The target is a CSD domain-containing protein.

Target sequence: MADREVGTVKWFNDAKGYGFIQRDSGPDVFVHYRAIRGEGHRSLVEGQKVEFSVIQGQKGLQAEDVAKV

Starting antibody Fv, with heavy (HC) and light (LC) chains each numbered sequentially: VH: EVQLQQSGAELVRPGASVKLSCKASGYTNLYFSMHWVKQTPVHGLEWIGAIYLYDGLIVYNQKFKGKATLTADISSTTAYMELRSLTSEDSAVYFCISEELPYHKVYWGQGTTLTVSS VL: DIVMTQSPSSLAVSAGEKVTLSCKSSQSLKDRHGNDRYLAWYQQKPGLSPTLLIYWVSNRASGVPDRFTGSGSGTDFTLTITSVQAEDLAVYYCKQDLLVQTFGGGTKLEIK

Modelled complex:
Amino acid sequence: MADREVGTVKWFNDAKGYGFIQRDSGPDVFVHYRAIRGEGHRSLVEGQKVEFSVIQGQKGLQAEDVAKV
Amino acid sequence: EVQLQQSGAELVRPGASVKLSCKASGYTNLYFSMHWVKQTPVHGLEWIGAIYLYDGLIVYNQKFKGKATLTADISSTTAYMELRSLTSEDSAVYFCISEELPYHKVYWGQGTTLTVSS
Amino acid sequence: DIVMTQSPSSLAVSAGEKVTLSCKSSQSLKDRHGNDRYLAWYQQKPGLSPTLLIYWVSNRASGVPDRFTGSGSGTDFTLTITSVQAEDLAVYYCKQDLLVQTFGGGTKLEIK
Repeated sequence: MADREVGTVKWFNDAKGYGFIQRDSGPDVFVHYRAIRGEGHRSLVEGQKVEFSVIQGQKGLQAEDVAKV
Repeated sequence: EVQLQQSGAELVRPGASVKLSCKASGYTNLYFSMHWVKQTPVHGLEWIGAIYLYDGLIVYNQKFKGKATLTADISSTTAYMELRSLTSEDSAVYFCISEELPYHKVYWGQGTTLTVSS
Repeated sequence: DIVMTQSPSSLAVSAGEKVTLSCKSSQSLKDRHGNDRYLAWYQQKPGLSPTLLIYWVSNRASGVPDRFTGSGSGTDFTLTITSVQAEDLAVYYCKQDLLVQTFGGGTKLEIK
């Protein structure tokens, strides 16, 4: 199983389809709309609590499988 | 510290093409975008387009489609803008801009003066 | 395209005066959650590159003095300078920051 974290959406840009999640510790993590779990309008709201996995890629840290909690 | 270094001034003839460059240094990830802006006394600042490094999206102002072609070299974090079929209307200062997405930091290059003279 | 209209086109004021600059967009600059996100202000001093002054309508960029205040919502936005100083001589531009971006025509501020 992949390790899961809970964090808070720092901001999300609906027009561009990306945002950042503030973690309890460590650097903010990038979230692309395609990584958001669900159907239809995949976006997040500032201040929303989310559960996610973190991957370290060549682009930097990014969240995957982001679920609203 | 992030810095943008633009290529030098260009003096070109009508009908030619020119390729301007903008090197971004100081970034440690690809969570930024590179934008180009034209400045003239008549029109002020005009946004030309952008490349988003994290997903490769390229967006153009419709006015500049067909005139400008934006590319980037990810490994050197260098953006390029090619302007084709130059006329005197293309004479301007061209700025590159980078936007660091997490913290809303915006960096401007020093500008490149393009003069199209017959 | 979203049209950004700035007014006045120029003005001259004495140091210490309060100034209010207007920027209007042809479409709402709220995100789909109703937040005011897509408006920024830039300052360009003579002979220099522009610099970011305000993002997301009202947030000062790093190092910007607190005499600069951004406000507004939807289509109507304002930049206020509460005590103009000589170094504030510049052209001020608003920009909508959706996917395809546009600048306003600018407001030239002079200090008499």

All structures and effects described here are computed predictions, and none has been measured in an experiment.

The first design, HC Y31E + LC R37Y, is predicted to be harmful. In the starting design, HC Tyr31 in CDR-H1 lies against target Phe20, Phe30, Lys59, Gly60 and Leu61 and hydrogen-bonds to the Leu61 backbone, while LC Arg37 in CDR-L1 forms a salt bridge with target Glu46. The variant cannot be placed reliably on the target. A carboxylate probably suits that largely nonpolar patch poorly, but the mutations are not separated here, and neither is kept.

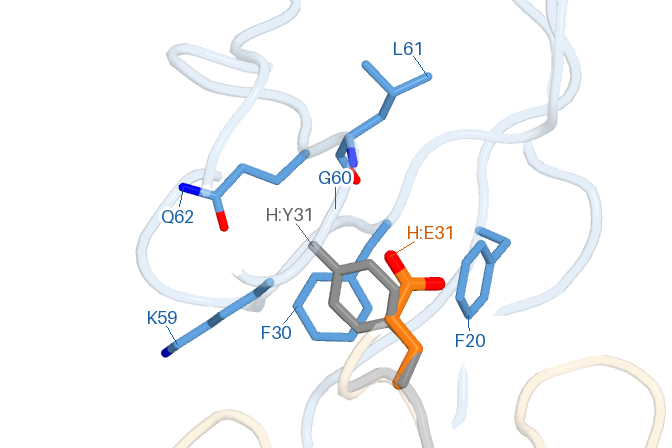
HC Y31E laid onto the starting pose near target Phe20, Phe30 and Leu61, with the old side chain gray, the new one orange and target residues blue. Dashes in these pictures mark polar contacts in a single prediction; only those that persist from model to model count as bonds in the text.

With LC R32S, the modelled interaction is essentially unchanged. LC Arg32 in CDR-L1 touches target Asp14 and His41 and hydrogen-bonds to His41 and Ser43. Serine instead bonds to Asp14, and LC Tyr38 gains a hydrogen bond to target Asn13, which may offset the losses. The starting sequence remains the working design.

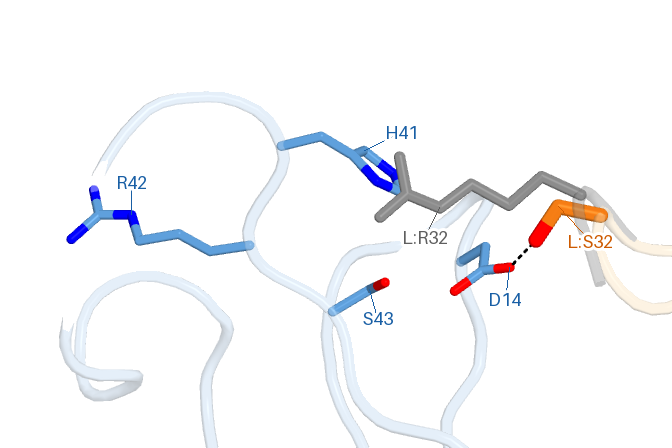
LC R32S with target Asp14, His41 and Ser43.

HC Y31H + HC E99V is predicted to be harmless. HC His31 still covers target Phe20, Phe30 and Gly60, though it gives up Lys59 and Leu61, so another flat ring seems an adequate substitute. In CDR-H3, HC Glu99 only grazes target Lys16, and valine makes no lasting contact. HC Asp55 gains a hydrogen bond to target His32. The pair is not adopted.

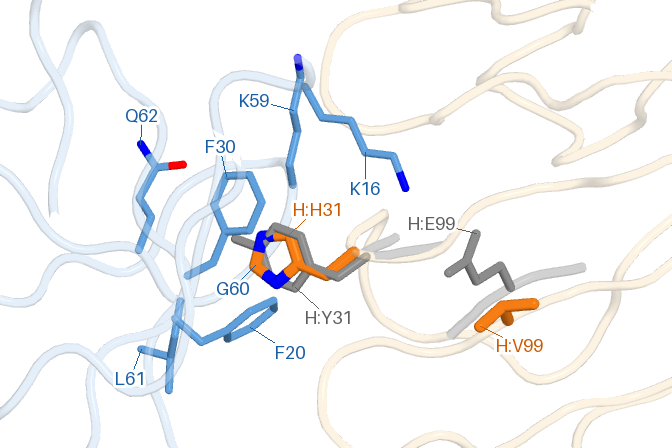
HC Y31H + HC E99V with target Lys16, Phe20, Phe30 and Gly60.

HC Y31F + HC P102I is expected to be a stronger binder and becomes the working design. HC Phe31 retains target Phe30, Lys59, Gly60 and Leu61, without the Phe20 contact or the hydrogen bond. In CDR-H3, HC Ile102 rests on target Phe20 as proline did, but the backbone hydrogen bond to target Trp11 disappears. Nonpolar side chains plausibly suit these exposed aromatics, although neither mutation can be credited alone.

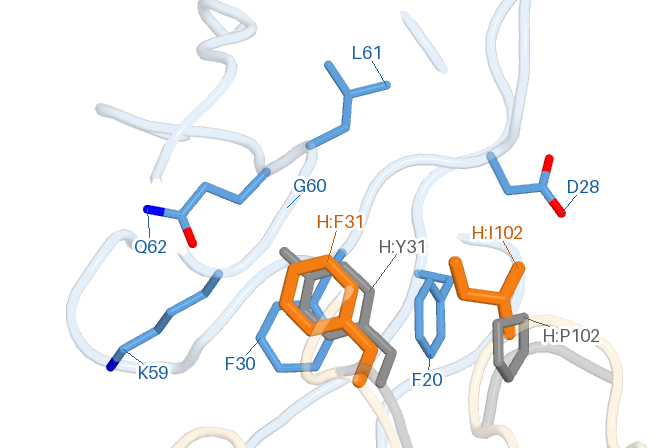
HC Y31F + HC P102I with target Phe20, Phe30, Lys59 and Leu61.

Under HC F31V, the modelled interaction gets weaker. Valine reaches only target Phe30, leaving Lys59, Gly60 and Leu61. HC Leu101 also loses target Phe20, while LC Tyr38 gains a hydrogen bond to the backbone of target Ala15. Hydrophobicity alone appears insufficient without the breadth of a ring, and HC Phe31 stays.

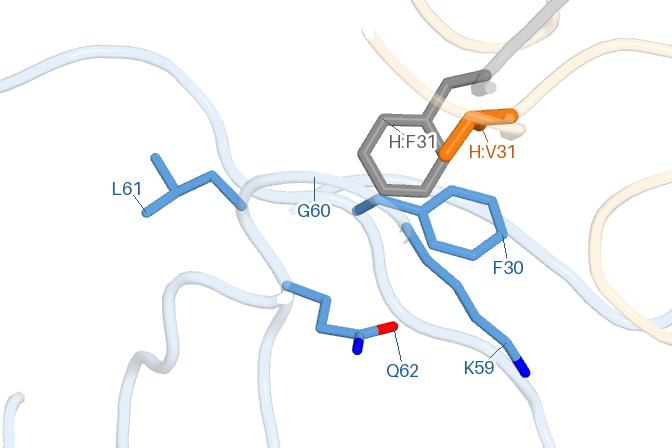
HC F31V with target Phe30, Lys59, Gly60 and Leu61.

LC Y38L + LC L98D is predicted to be neutral. In the working design, LC Tyr38 in CDR-L1 merely brushes target Asn13, and leucine has no stable contact. In CDR-L3, LC Leu98 skims target Lys16, and aspartate skims Ala15 and Lys16 without forming a salt bridge. HC Asp55 settles against target His32. Both mutated sites seem peripheral in this pose, and the working design is unchanged.

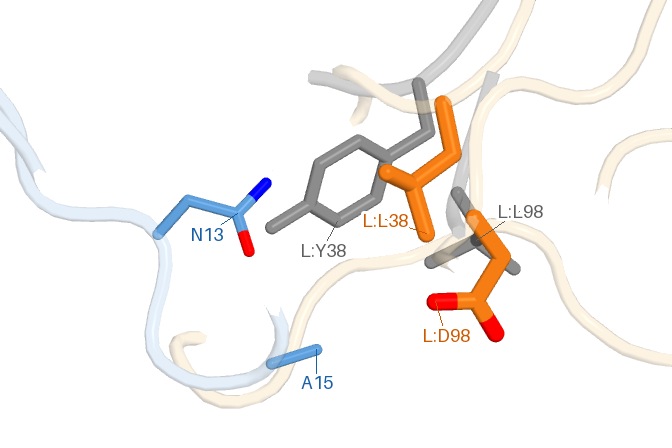
LC Y38L + LC L98D with target Asn13 and Ala15.

HC Y52I + LC L98M is expected to be a weaker binder and is set aside. HC Tyr52 in CDR-H2 both lies against and hydrogen-bonds to target Lys16, whereas isoleucine does neither. LC Met98 stays as marginal as leucine, and LC Leu99 loses its own contact with Lys16. The looser hold on that lysine is a likely cause, though neither mutation is tested singly.

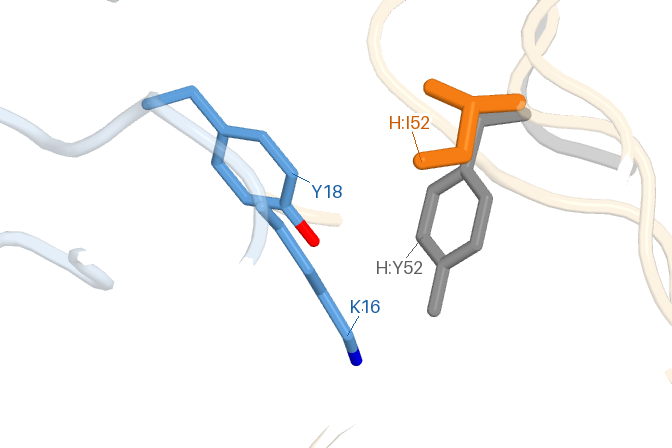
HC Y52I with target Lys16 and Tyr18.

HC Y52R + HC Y54R is predicted to be very harmful. Besides removing the ring at target Lys16, it replaces HC Tyr54, which contacts target Phe30, His32 and Lys59, bonds to Lys59 through its backbone and hydrogen-bonds to Gln62. No dependable pose emerges. Lost aromatic packing and positive charge near the target's lysines could both contribute. Both tyrosines are retained.

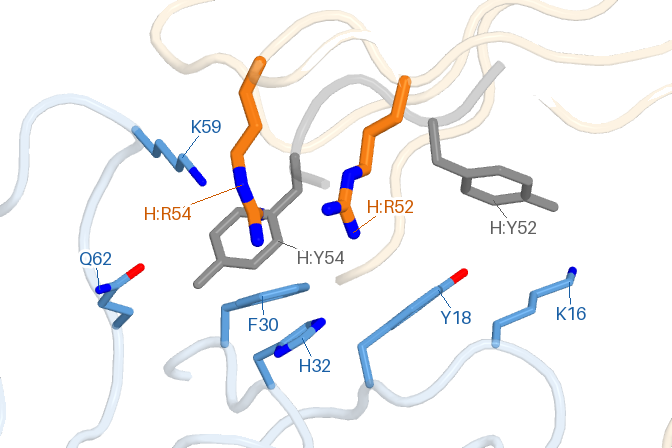
HC Y52R + HC Y54R laid onto the working design's pose, with target Lys16, Phe30, His32 and Lys59.

With HC F31D, the modelled interaction gets much weaker, and the mutation is rejected. The ring spanning target Phe30 and the Lys59 to Leu61 stretch is gone, and the binding geometry becomes uncertain. Despite the nearby lysine, this site appears to need a broad side chain rather than a short acid that is costly to remove from water.

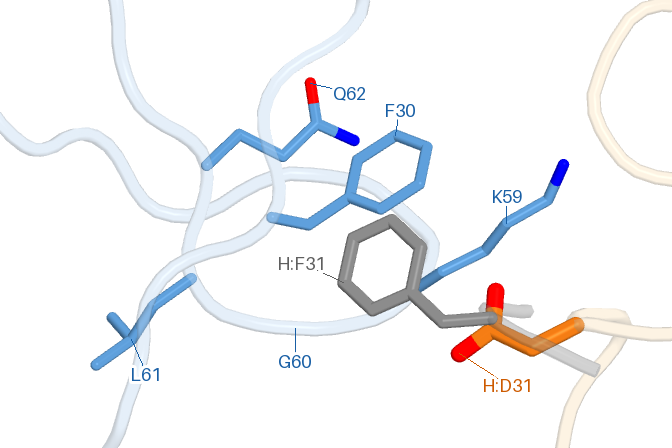
HC F31D with target Phe30, Lys59, Gly60 and Leu61.

LC Y38K is predicted to make little difference. Lysine, like tyrosine, only just reaches target Asn13, and HC Asp55 again gains contact with target His32. Together with the leucine variant, this suggests a tolerant position in the current pose. The working design keeps LC Tyr38.

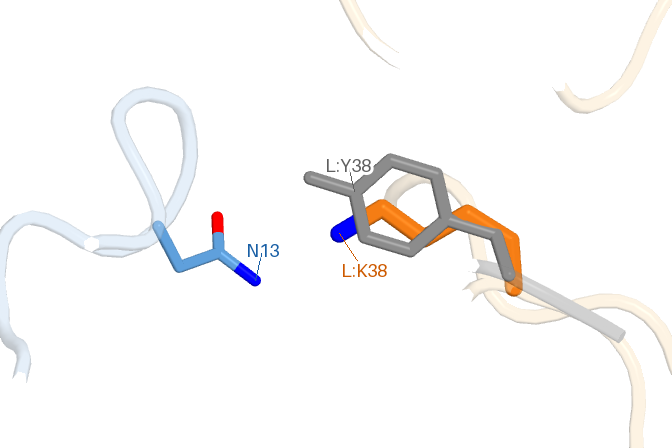
LC Y38K with target Asn13.

LC D36N + LC R37I is predicted to be helpful and is carried forward. LC residue 36 has no persistent target contact in either form, and LC Ile37 trades the salt bridge with target Glu46 for a faint touch on Asn13. Elsewhere, LC His33 meets target Asp14, LC Tyr38 hydrogen-bonds to the Asp14 backbone, and HC Tyr103 meets target Phe20. HC Leu101 loses Phe20, and HC Tyr52 and LC Leu99 lose their packing on target Lys16. The mutated residues' own contacts do not explain the gain, which may reflect a resettling of CDR-L1.

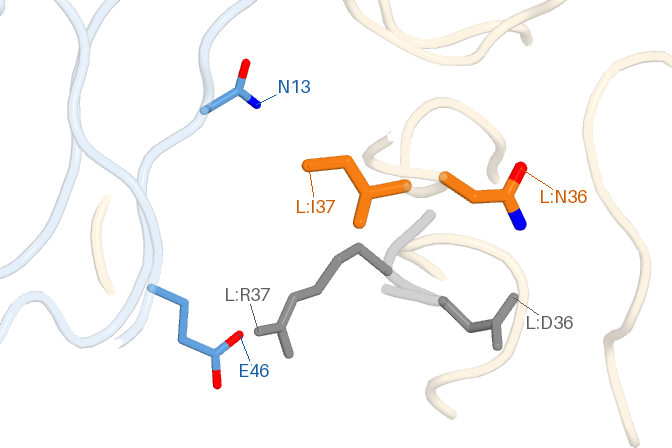
LC D36N + LC R37I with target Asn13 and Glu46.

HC F31A + HC Y54H is expected to be a much weaker binder and is discarded. HC Ala31 keeps only a trace of contact with target Lys59. HC His54 retains target Phe30 and the backbone bond to Lys59, but loses His32. HC Leu30 loses its backbone hydrogen bond to Lys59, and LC Arg32 leaves target Asp14. New contacts from HC Tyr52 to target Tyr18 and from HC Asp55 to His32 do not appear to compensate. The result fits a need for a ring at HC position 31, though the share due to HC Y54H is unknown.

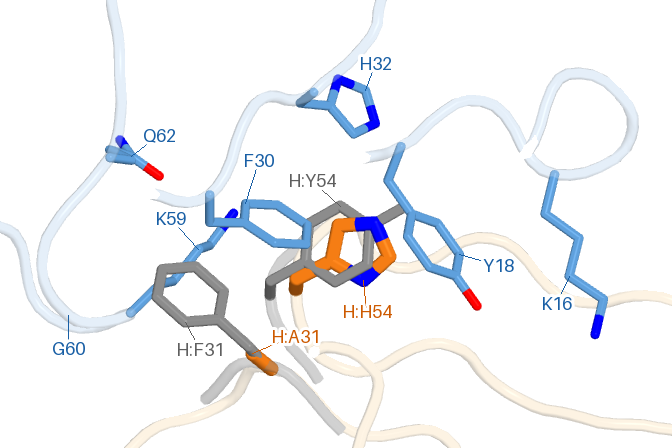
HC F31A + HC Y54H with target Phe30, His32, Lys59 and Gly60.

For HC Y52E + HC L101D, the modelled interaction gets far weaker. HC Tyr52 now sits only at the edge of target Lys16 and Tyr18, while HC Leu101 in CDR-H3 lies on Tyr18 and Phe30. The variant has no well-defined pose. Placing acids against this aromatic surface is probably unfavorable, and neither mutation is kept.

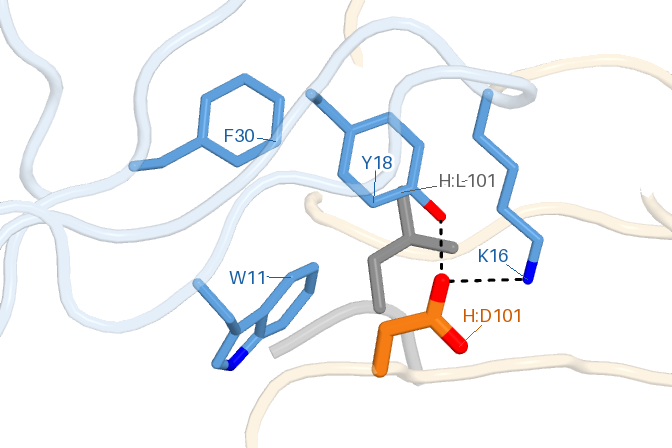
HC L101D with target Trp11, Tyr18 and Phe30.

HC I102H is predicted to be helpful and enters the working design. Isoleucine contacts target Phe20 and Phe30. Histidine keeps Phe20, adds Asp28, and hydrogen-bonds to target Lys10 and Asp28. The gain comes despite the loss of HC Asp55's bond to target His32, HC Tyr103's contact with Phe20 and LC Arg32's contact with target Asp14. A polar ring may suit this boundary between aromatic and charged residues.

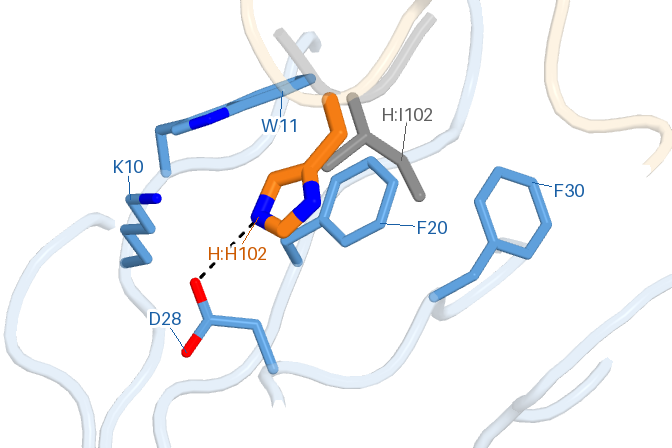
HC I102H with target Lys10, Phe20, Asp28 and Phe30.

HC H102Q + LC L98F is expected to bind about as well as the working design and is not adopted. HC Gln102 stays on target Phe20 but lacks the bonds to Lys10 and Asp28. LC Phe98 turns a glancing contact into packing on target Ala15, and LC Arg32 regains target Asp14. Either these gains offset the loss, or the histidine's hydrogen bonds matter less than its contacts suggest.

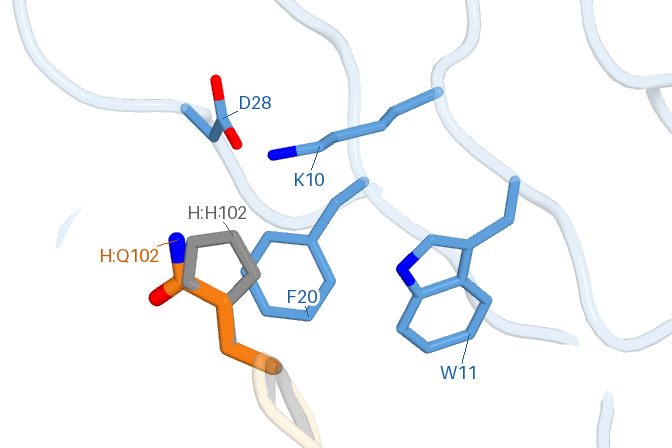
HC H102Q + LC L98F with target Lys10, Phe20 and Asp28.

The best design overall carries HC Y31F + HC P102H + LC D36N + LC R37I. It has a confidently modelled interface and is expected to be a much stronger binder than the starting design.

Final sequence: VH: EVQLQQSGAELVRPGASVKLSCKASGYTNLFFSMHWVKQTPVHGLEWIGAIYLYDGLIVYNQKFKGKATLTADISSTTAYMELRSLTSEDSAVYFCISEELHYHKVYWGQGTTLTVSS VL: DIVMTQSPSSLAVSAGEKVTLSCKSSQSLKDRHGNNIYLAWYQQKPGLSPTLLIYWVSNRASGVPDRFTGSGSGTDFTLTITSVQAEDLAVYYCKQDLLVQTFGGGTKLEIK

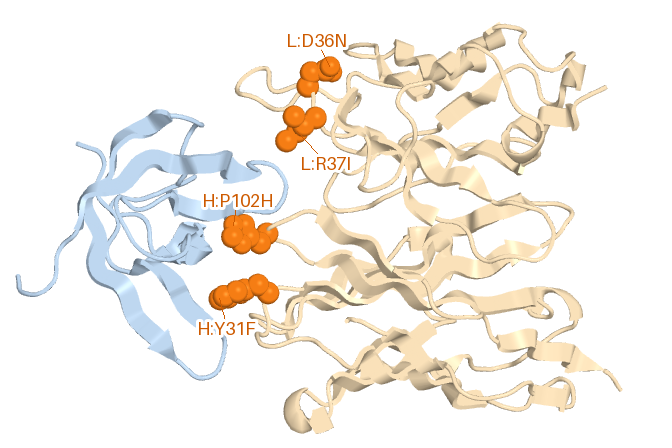
The final complex, with the target pale blue, the binder pale orange and the side chains that differ from the start as orange spheres.

The predictions favor a binder that covers the aromatic residues on the target's strands. The clearest preference is for a ring at HC position 31, spanning target Phe30 and Lys59 to Leu61, with phenylalanine in the best design. Around it, HC Leu30 and HC Tyr54 bond to target Lys59 through their backbones, HC Tyr54 covers target Phe30 and His32, HC Leu101 meets target Tyr18, and HC His104 and LC Trp56 meet target Trp11. HC position 102 favors histidine over isoleucine beside target Phe20, Lys10 and Asp28, and glutamine may also serve.

On the target's loops, the modelled contacts are more polar and several appear replaceable. LC Arg32, His33 and Tyr38 engage the region of target Asp14, His41 and Ser43, and LC Asp97 pairs with target Lys16. LC positions 32, 38 and 98 tolerate substitution in the designs tried, and the salt bridge to target Glu46 is dispensable. The predictions disfavor small or acidic side chains at HC position 31 and, on the evidence of paired mutations only, charged replacements at HC positions 52, 54 and 101 or the loss of either CDR-H2 tyrosine.